Biochemist: Our target is TsaE from a Parcubacteria group bacterium, a protein involved in tRNA modification, and the binder is an antibody Fv. Residues are numbered sequentially along each chain.
Target sequence: MKKVSKNKTETSKIAKIFIDRHLKQIKNRKEAVVVGLLGDLGVGKTTFTQAVAKHLGVSNRVSSPTFVVIKKYPIKFKGYKFFFHIDAYRLKNEKEILVLGWNEIITQPEHIIFIEWPENVKKVIPKSSKLIHISHIENKHRGFEFK
Starting VH and VL: VH: EVKLEESGGGLVQPGGSMKLSCAASGFTFSRYFMDWVRQSPEKGLEWVAEIDHKGRGYAIHYAESVKGRFTVSRDDSKSSVYLQMNSLRAEDTGIYYCSGIRFDYWGQGTLVTVSA VL: QVVLTQSPGIMSASPGEKVTITCSASSSVLIMYWFQQKPGTSPKLWIYSSSNLESGVPARFRGSGSGTSYSLTISRMEAEDAATYYCQQGNQFPLTFGGGTKLEIK

A model of the two together, with the target as the first chain:
Amino acid sequence: MKKVSKNKTETSKIAKIFIDRHLKQIKNRKEAVVVGLLGDLGVGKTTFTQAVAKHLGVSNRVSSPTFVVIKKYPIKFKGYKFFFHIDAYRLKNEKEILVLGWNEIITQPEHIIFIEWPENVKKVIPKSSKLIHISHIENKHRGFEFK
Amino acid sequence: EVKLEESGGGLVQPGGSMKLSCAASGFTFSRYFMDWVRQSPEKGLEWVAEIDHKGRGYAIHYAESVKGRFTVSRDDSKSSVYLQMNSLRAEDTGIYYCSGIRFDYWGQGTLVTVSA
Amino acid sequence: QVVLTQSPGIMSASPGEKVTITCSASSSVLIMYWFQQKPGTSPKLWIYSSSNLESGVPARFRGSGSGTSYSLTISRMEAEDAATYYCQQGNQFPLTFGGGTKLEIK
Repeated sequence: MKKVSKNKTETSKIAKIFIDRHLKQIKNRKEAVVVGLLGDLGVGKTTFTQAVAKHLGVSNRVSSPTFVVIKKYPIKFKGYKFFFHIDAYRLKNEKEILVLGWNEIITQPEHIIFIEWPENVKKVIPKSSKLIHISHIENKHRGFEFK
Repeated sequence: EVKLEESGGGLVQPGGSMKLSCAASGFTFSRYFMDWVRQSPEKGLEWVAEIDHKGRGYAIHYAESVKGRFTVSRDDSKSSVYLQMNSLRAEDTGIYYCSGIRFDYWGQGTLVTVSA
Repeated sequence: QVVLTQSPGIMSASPGEKVTITCSASSSVLIMYWFQQKPGTSPKLWIYSSSNLESGVPARFRGSGSGTSYSLTISRMEAEDAATYYCQQGNQFPLTFGGGTKLEIK
């Protein structure tokens, strides 16, 4: 499925619809919800993530966790308790995110995880994860491909 | 094979200017941040500057000791990163390395000597 | 900024001895990197993410620690391990290195 956004307002609408639909489709969950953000356009990934986080009730300003790698935000949304924003851009491979406690985070069904640059840690990304490819389209429009 | 090659070092007087270049090959240069790191006997290794790639807005950061005097830039079409150094001081003397692929690869360095 | 203090600054070890080099951070960091440098050469990434050995690094090396306290350990010193070792945090700008530990063979 493909969507195009002209601005931040349209991106926010796409993000809200996506996460509400995705969470409704999950049945008998035993692990965290994982969404991976692909593509080279970092600004587009962060904007989409901020929109989802705001919809989920994150009260603090969400910023890219570039160096910190993992940011954890408390939420109260449909039984979910924590939103994690992860940026694997600076990670060499899967071993680095494991050191930071990935296995402890992913095994909790009350967690929602958004991870940028999941391709850098591909071996630990669940096969059930939703992947969204975010790309630049002409005139600063954004393309979203939901895989 | 990944290669990084610095150039442009030499002798310069205090207050002078110099531009360093780093030519990169063997990887997709446009997908990685690039760093300058210098080394002297007195201070050891000292991070100088970083420039990110286009997808991250070419974000730039400097060490406090060089902020306002040094400018890092990159040219993705030439797979190159540059360090423009102005108002040079004796304490800027050292070997200047460029580093890429998350510090996995370093060039051989170019010597900068700031001396009257 | 995060100041990294390495200890010792210089040390010697005989072949077969256990070597421990420490790196103390002025505030908590998530992960630490270690670099090895031999005279006349560029630094090499040696240990990444505090405990993971870079490709080609001998298994006698070990990295450990968390928070403000990190170490590099060599279980049995060999002559080729004589070098200067630097810790580095990449957790926040400005990126910072430790002052280095020069390890010599007796």
How does the starting design sit?

Structural biologist: First, a caution: every structure and outcome here comes from a structure prediction model, and no experiment has checked them. In the modelled pose, VH covers the target loop Tyr89 to Lys92. VH Glu50 pairs with the target's Arg90, VH Asp104 with its Lys92, and VH Arg56 with its Asp87. VH Arg31 forms salt bridges with target Asp40 and Glu119. VL lies over a greasier patch, target Phe67, Val68 and Leu100, while its Tyr33 hydrogen-bonds to target Glu96.

Biochemist: The first candidate combines VH F33Y with VL L30R/F93P. What do the old residues do?

Structural biologist: VH Phe33, in CDR-H1, packs against target Tyr89 and Arg90, and its backbone hydrogen-bonds to Tyr89. In VL, Leu30 of CDR-L1 rests on target Val68 and Leu100, and Phe93 of CDR-L3 on Phe67. The candidate is predicted to bind better, so all three substitutions enter the template. Tyr33 keeps the packing but not the backbone bond. Arg30 now hydrogen-bonds to the backbone of target Ile70, and Pro93 still covers Phe67. A long, polar arginine may suit the edge of this patch, but the three effects can't be separated.

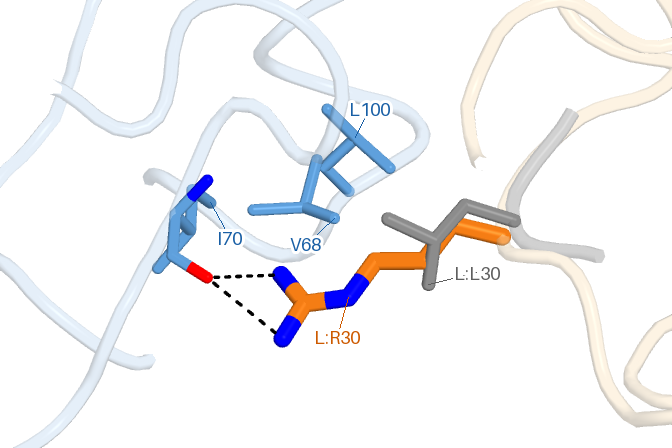
VL L30R near target Val68, Ile70 and Leu100, with the old side chain in gray, the new one in orange and the target in blue. Dashes in these pictures mark polar contacts in a single prediction; the text follows the consensus of the predictions, so the two can differ.

Biochemist: Next, VH Y33R/D52T/G55D. Asp52 and Gly55 are both in CDR-H2, aren't they?

Structural biologist: Yes. Asp52 hydrogen-bonds to target Tyr89 and packs against it, Gly55 lies lightly against Asp40 and Gly42, and Tyr33 stacks on Tyr89 and Arg90. By the model, this candidate is far less likely to bind, and the template stays. No reliable placement survives, so there are no new contacts to read. One plausible factor is charge, since Arg33 would face target Arg90 and Asp55 would face Asp40, but the blame can't be divided.

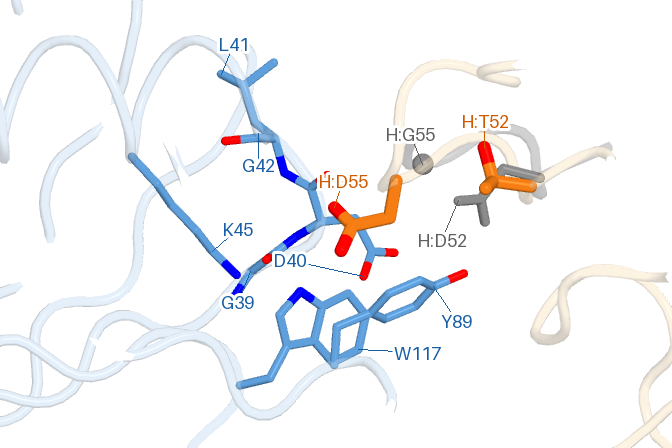
VH G55D and D52T laid onto the earlier pose, near target Asp40, Gly42 and Tyr89.

Biochemist: What about VH D52F alone, which swaps that small acid for a large aromatic ring?

Structural biologist: The residue at stake is the one hydrogen-bonded to target Tyr89. The substitution is predicted to be severely damaging, and it is not kept. The model finds no dependable pose with Phe52. Phenylalanine is bulkier and can't replace the acid's hydrogen bond, which probably matters here.

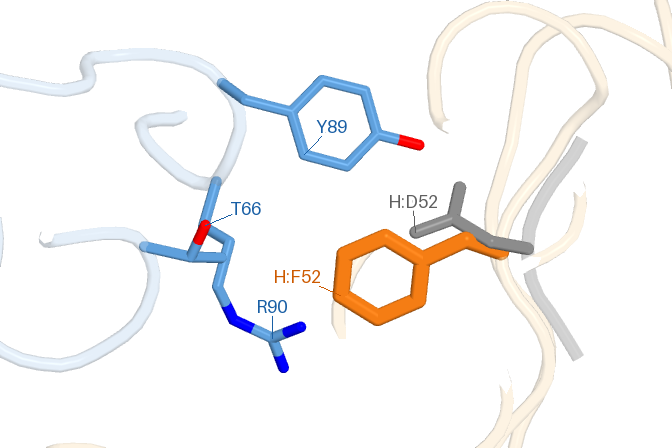
VH D52F near target Thr66, Tyr89 and Arg90.

Biochemist: Turning to VL, Y33W replaces the CDR-L1 tyrosine that hydrogen-bonds to target Glu96. Does another aromatic serve?

Structural biologist: Predicted affinity is much lower, so Tyr33 remains. Trp33 only grazes Glu96 and the hydrogen bond is gone, although VH Arg56 gains packing on target Trp117. The likely lesson is that the tyrosine's hydroxyl counts for more than aromatic character alone.

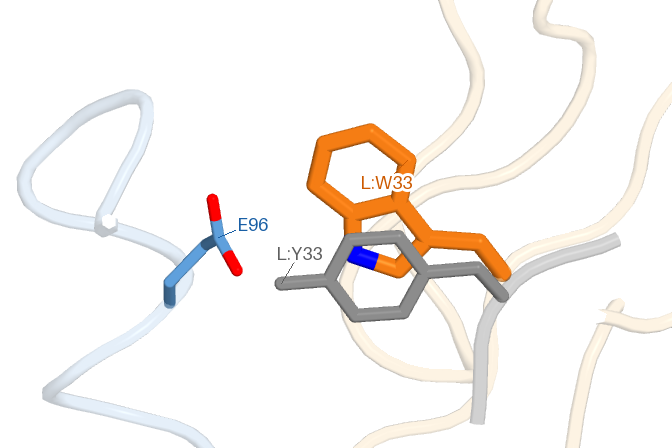
VL Y33W near target Glu96.

Biochemist: Then VH Y33L/R102A/D104L, which reaches into CDR-H3.

Structural biologist: There, the side chain of Arg102 hydrogen-bonds to the backbone of target Tyr89 and Leu91 and packs on Arg90 and Leu91, while Asp104 forms a salt bridge with Lys92. Tyr33 supplies its usual packing on Tyr89 and Arg90. The model predicts a large loss, and the template is unchanged. The interface can't be placed with confidence. Two charged groups and an aromatic ring vanish together, which may be too much to lose, though no single change can be blamed.

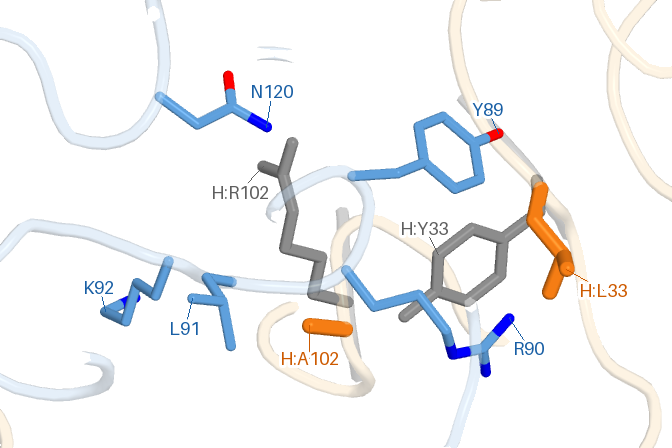
VH R102A and Y33L laid onto the earlier pose, near target Tyr89, Arg90, Leu91 and Lys92.

Biochemist: VH R102T/D104N is gentler, keeping both positions polar. Is polarity enough?

Structural biologist: Not by the model, which expects far weaker binding; the template holds. Again the pose can't be trusted. Threonine is much shorter than arginine, and asparagine lacks the negative charge that pairs with target Lys92. Either could be responsible.

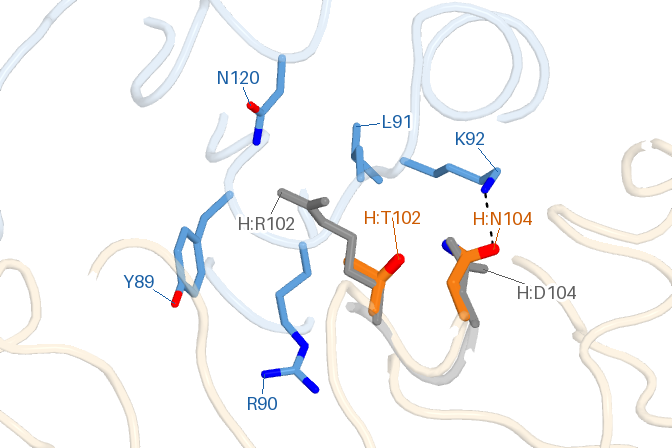
VH R102T and D104N near target Tyr89, Arg90, Leu91 and Lys92.

Biochemist: The next candidate is VH R56E with VL Y33F/G90D. What does Arg56 hold?

Structural biologist: It is a CDR-H2 residue that forms a salt bridge with target Asp87, hydrogen-bonds to Thr66 and packs on Thr66 and Tyr89. VL Tyr33 keeps its bond to Glu96, and VL Gly90, in CDR-L3, makes only slight contact with Phe67. This candidate is predicted to bind much worse, and nothing carries forward. The model gives no firm arrangement. Glu56 would set negative against negative at Asp87, a likely contributor, but the three substitutions are confounded.

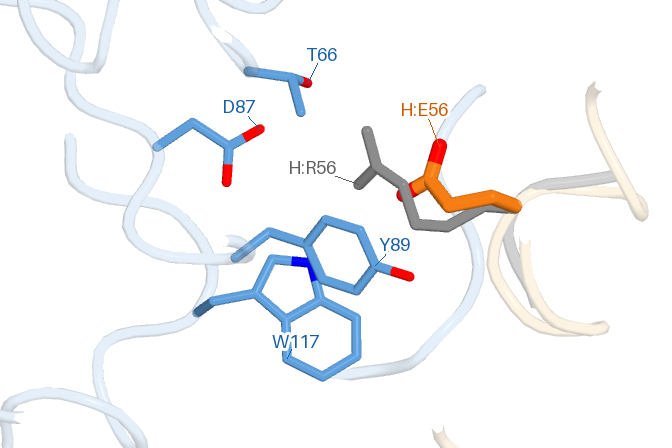
VH R56E laid onto the earlier pose, near target Thr66, Asp87, Tyr89 and Trp117.

Biochemist: VH R56A tests that arginine by itself, without reversing its charge.

Structural biologist: It too is predicted to be highly damaging, so Arg56 stays. The pose becomes unreliable once more. Alanine offers neither the charge for Asp87 nor the reach, so the arginine itself appears to matter, beyond any repulsion from a glutamate.

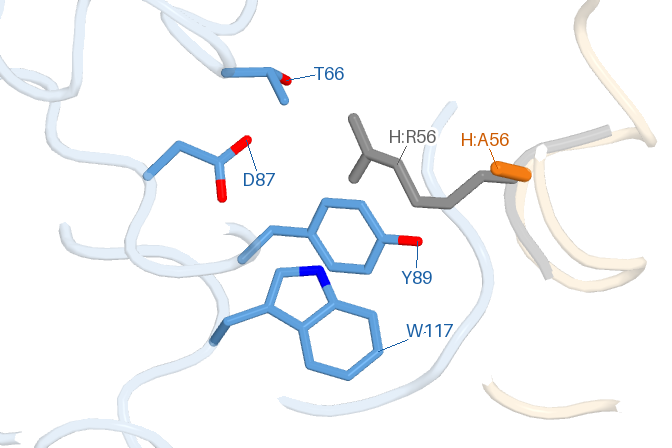
VH R56A laid onto the earlier pose, near target Thr66, Asp87, Tyr89 and Trp117.

Biochemist: Now VL G90L alone, at the glycine that scarcely meets Phe67.

Structural biologist: The model predicts a gain, and Leu90 joins the template. Yet Leu90 touches Phe67 no more than glycine did. Elsewhere, VH Asp52 picks up a salt bridge with target Arg90, while VH Arg56 loses its bond to Thr66, VL Ile31 its packing on Leu100, and VL Asn91 its bond to the backbone of Phe67. The contacts don't clearly explain the improvement.

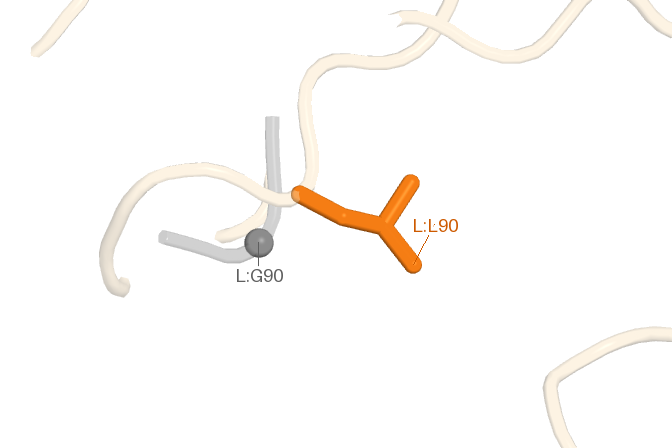
VL G90L, with no target residue close enough to be drawn.

Biochemist: VH S30A/R102Q follows. Ser30 is in CDR-H1; does it touch the target?

Structural biologist: Not steadily. Arg102, by contrast, bonds to the backbone of Tyr89 and Leu91 and packs along Arg90, Leu91 and Lys92. The candidate is less likely to bind, by the model, and is set aside. Gln102 still hydrogen-bonds to the backbone of Arg90 and Leu91, but VH loses Arg31's salt bridge with Asp40, Tyr33's backbone bond to Tyr89 and Asp52's salt bridge with Arg90. Glutamine's shorter, uncharged side chain may be a poorer anchor, though Ser30 changed too.

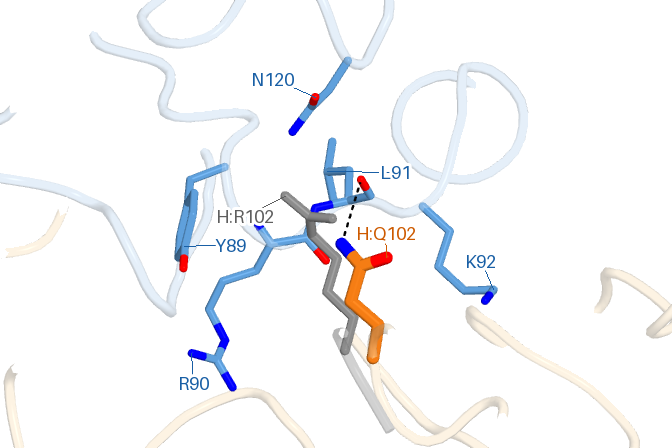
VH R102Q near target Tyr89, Arg90, Leu91 and Lys92.

Biochemist: What of VH E50N with VL Y33N?

Structural biologist: Glu50, in CDR-H2, forms a salt bridge with target Arg90, and VL Tyr33 bonds to Glu96. Predicted affinity drops sharply, and the template keeps both. No pose can be relied on. Asn50 can't offer Arg90 a negative charge, which could weaken that side, but the VL change clouds the reading.

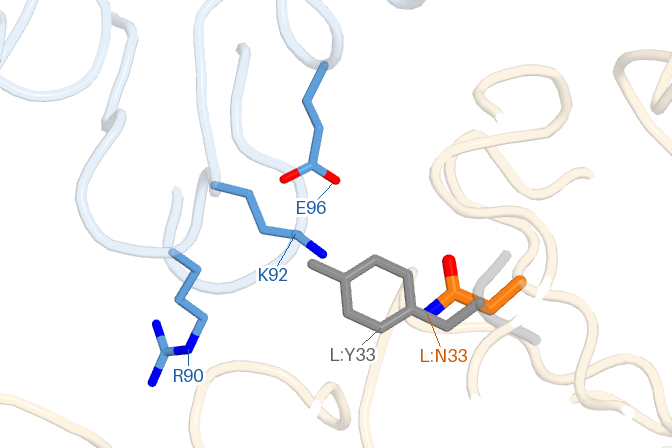
VH E50N's partner substitution, VL Y33N, near target Arg90, Lys92 and Glu96.

Biochemist: And VH Y33D/R102Q, which brings Gln102 back with a new neighbor?

Structural biologist: Tyr33 here packs on Tyr89 and Arg90 and has its backbone bond to Tyr89; Arg102 grips the same loop. The pair is predicted to be strongly disfavored, and the template stands. The pose is lost, whereas Gln102 alongside S30A kept one. That hints that Asp33 adds harm, perhaps because it lacks an aromatic ring to lay on Tyr89.

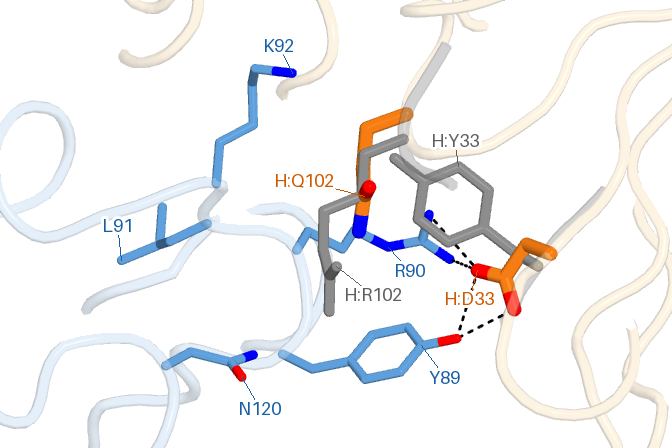
VH R102Q and Y33D near target Tyr89, Arg90, Leu91 and Lys92.

Biochemist: VH E50Y/VL I31V puts an aromatic at 50 and trims a CDR-L1 side chain.

Structural biologist: Glu50 is the partner of Arg90, and Ile31 lightly touches Phe67, Val69, Glu96 and Leu100. The candidate is predicted to bind worse, so neither change is kept. Tyr50 does pack on Phe67 and hydrogen-bond to Arg90, while Val31 only brushes Val99 and Leu100. VH Arg102 loses its bond to the backbone of Tyr89. A neutral tyrosine may not make up for the lost charge opposite Arg90, but the two changes aren't separated.

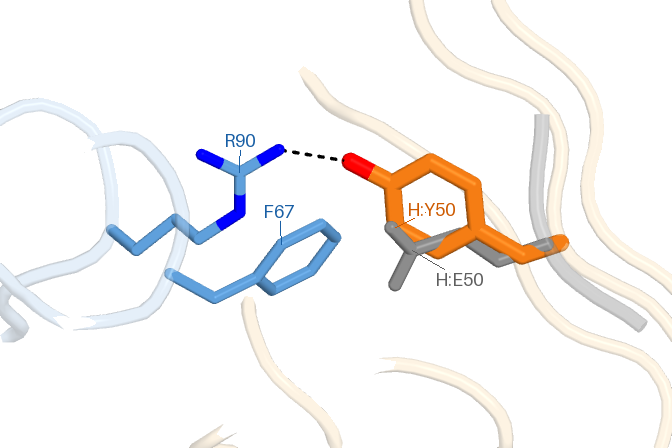
VH E50Y near target Phe67 and Arg90.

Biochemist: VH D52G removes the side chain that now reaches both Tyr89 and Arg90. Can the loop manage without it?

Structural biologist: Apparently not: a large predicted loss, and Asp52 is retained. Gly52 just skims Tyr89. VH Gly55 and Arg56 gain hydrogen bonds to Leu41 and Thr66, but Arg31's salt bridge with Asp40 and Tyr33's backbone bond to Tyr89 disappear. Glycine has no acid to offer Arg90, the simplest likely reason.

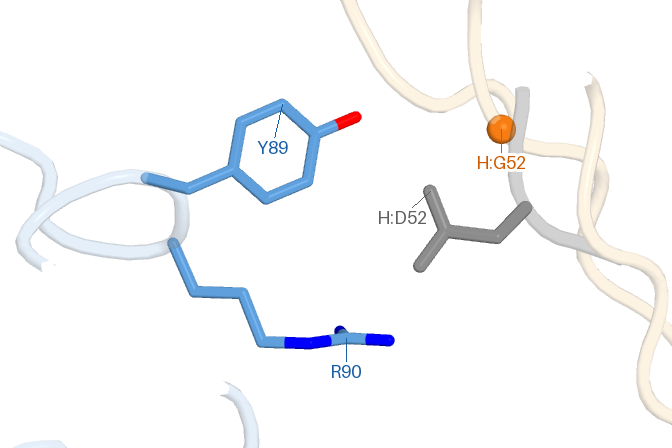
VH D52G near target Tyr89 and Arg90.

Biochemist: Finally, VH H53N/VL I31L. His53 is in CDR-H2, packing on Tyr89 and Trp117, and Ile31 makes those light contacts.

Structural biologist: Together they are predicted to be advantageous, and both enter the template. Asn53 hydrogen-bonds to Tyr89, Leu31 packs on Val99 and Leu100, and VH Gly55 regains a backbone bond to Gly42. Against that, VH Arg56 sits near the like-charged Arg90. Leucine's greasy side chain plausibly suits that nonpolar pair, but the credit is shared.

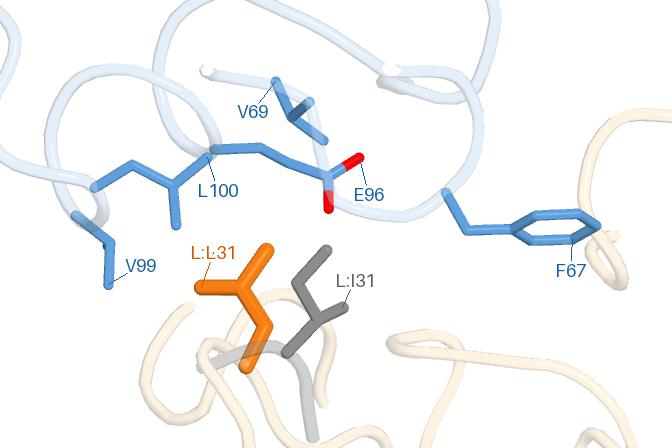
VL I31L near target Phe67, Val69, Glu96, Val99 and Leu100.

Biochemist: So which design ends up best?

Structural biologist: The last template, with VH F33Y/H53N and VL L30R/I31L/G90L/F93P. It is predicted to bind far better than the start.
Final VH and VL: VH: EVKLEESGGGLVQPGGSMKLSCAASGFTFSRYYMDWVRQSPEKGLEWVAEIDNKGRGYAIHYAESVKGRFTVSRDDSKSSVYLQMNSLRAEDTGIYYCSGIRFDYWGQGTLVTVSA VL: QVVLTQSPGIMSASPGEKVTITCSASSSVRLMYWFQQKPGTSPKLWIYSSSNLESGVPARFRGSGSGTSYSLTISRMEAEDAATYYCQQLNQPPLTFGGGTKLEIK

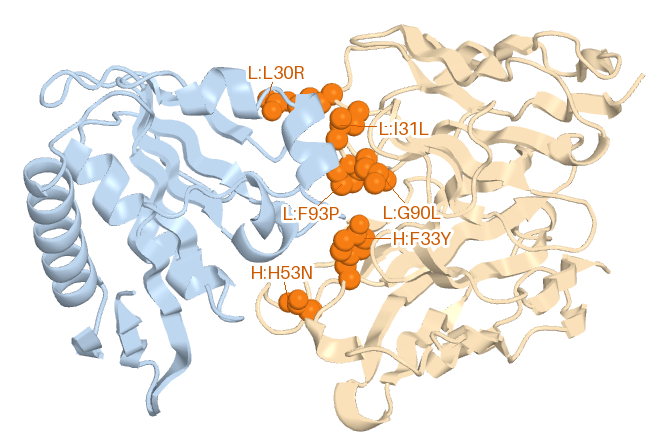
The whole final complex, with the target in pale blue, the binder in pale orange and the changed side chains as orange spheres.

Biochemist: What, then, does this target want from a binder?

Structural biologist: The predictions favor a charged, polar VH grip on the loop from Tyr89 to Lys92. The clearest evidence is at VH 52, where an acid is favored and both phenylalanine and glycine fail alone, and at VH 56, where losing arginine is damaging by itself. VH Arg102 and Asp104 look important for reaching the loop's backbone and pairing with Lys92, and VH Glu50 for pairing with Arg90, but those substitutions always came in company. At VH 33, an aromatic is favored; arginine, leucine and aspartate all appeared in failing combinations.

On VL, keep Tyr33 for Glu96, since even tryptophan fails alone. Arginine at 30, leucine at 31 and proline at 93 fit the patch around Phe67, Val99 and Leu100, though each arrived with other changes. Leu90 helps for reasons the contacts don't show. Above all, avoid removing or reversing the charges that face Asp87 and Arg90.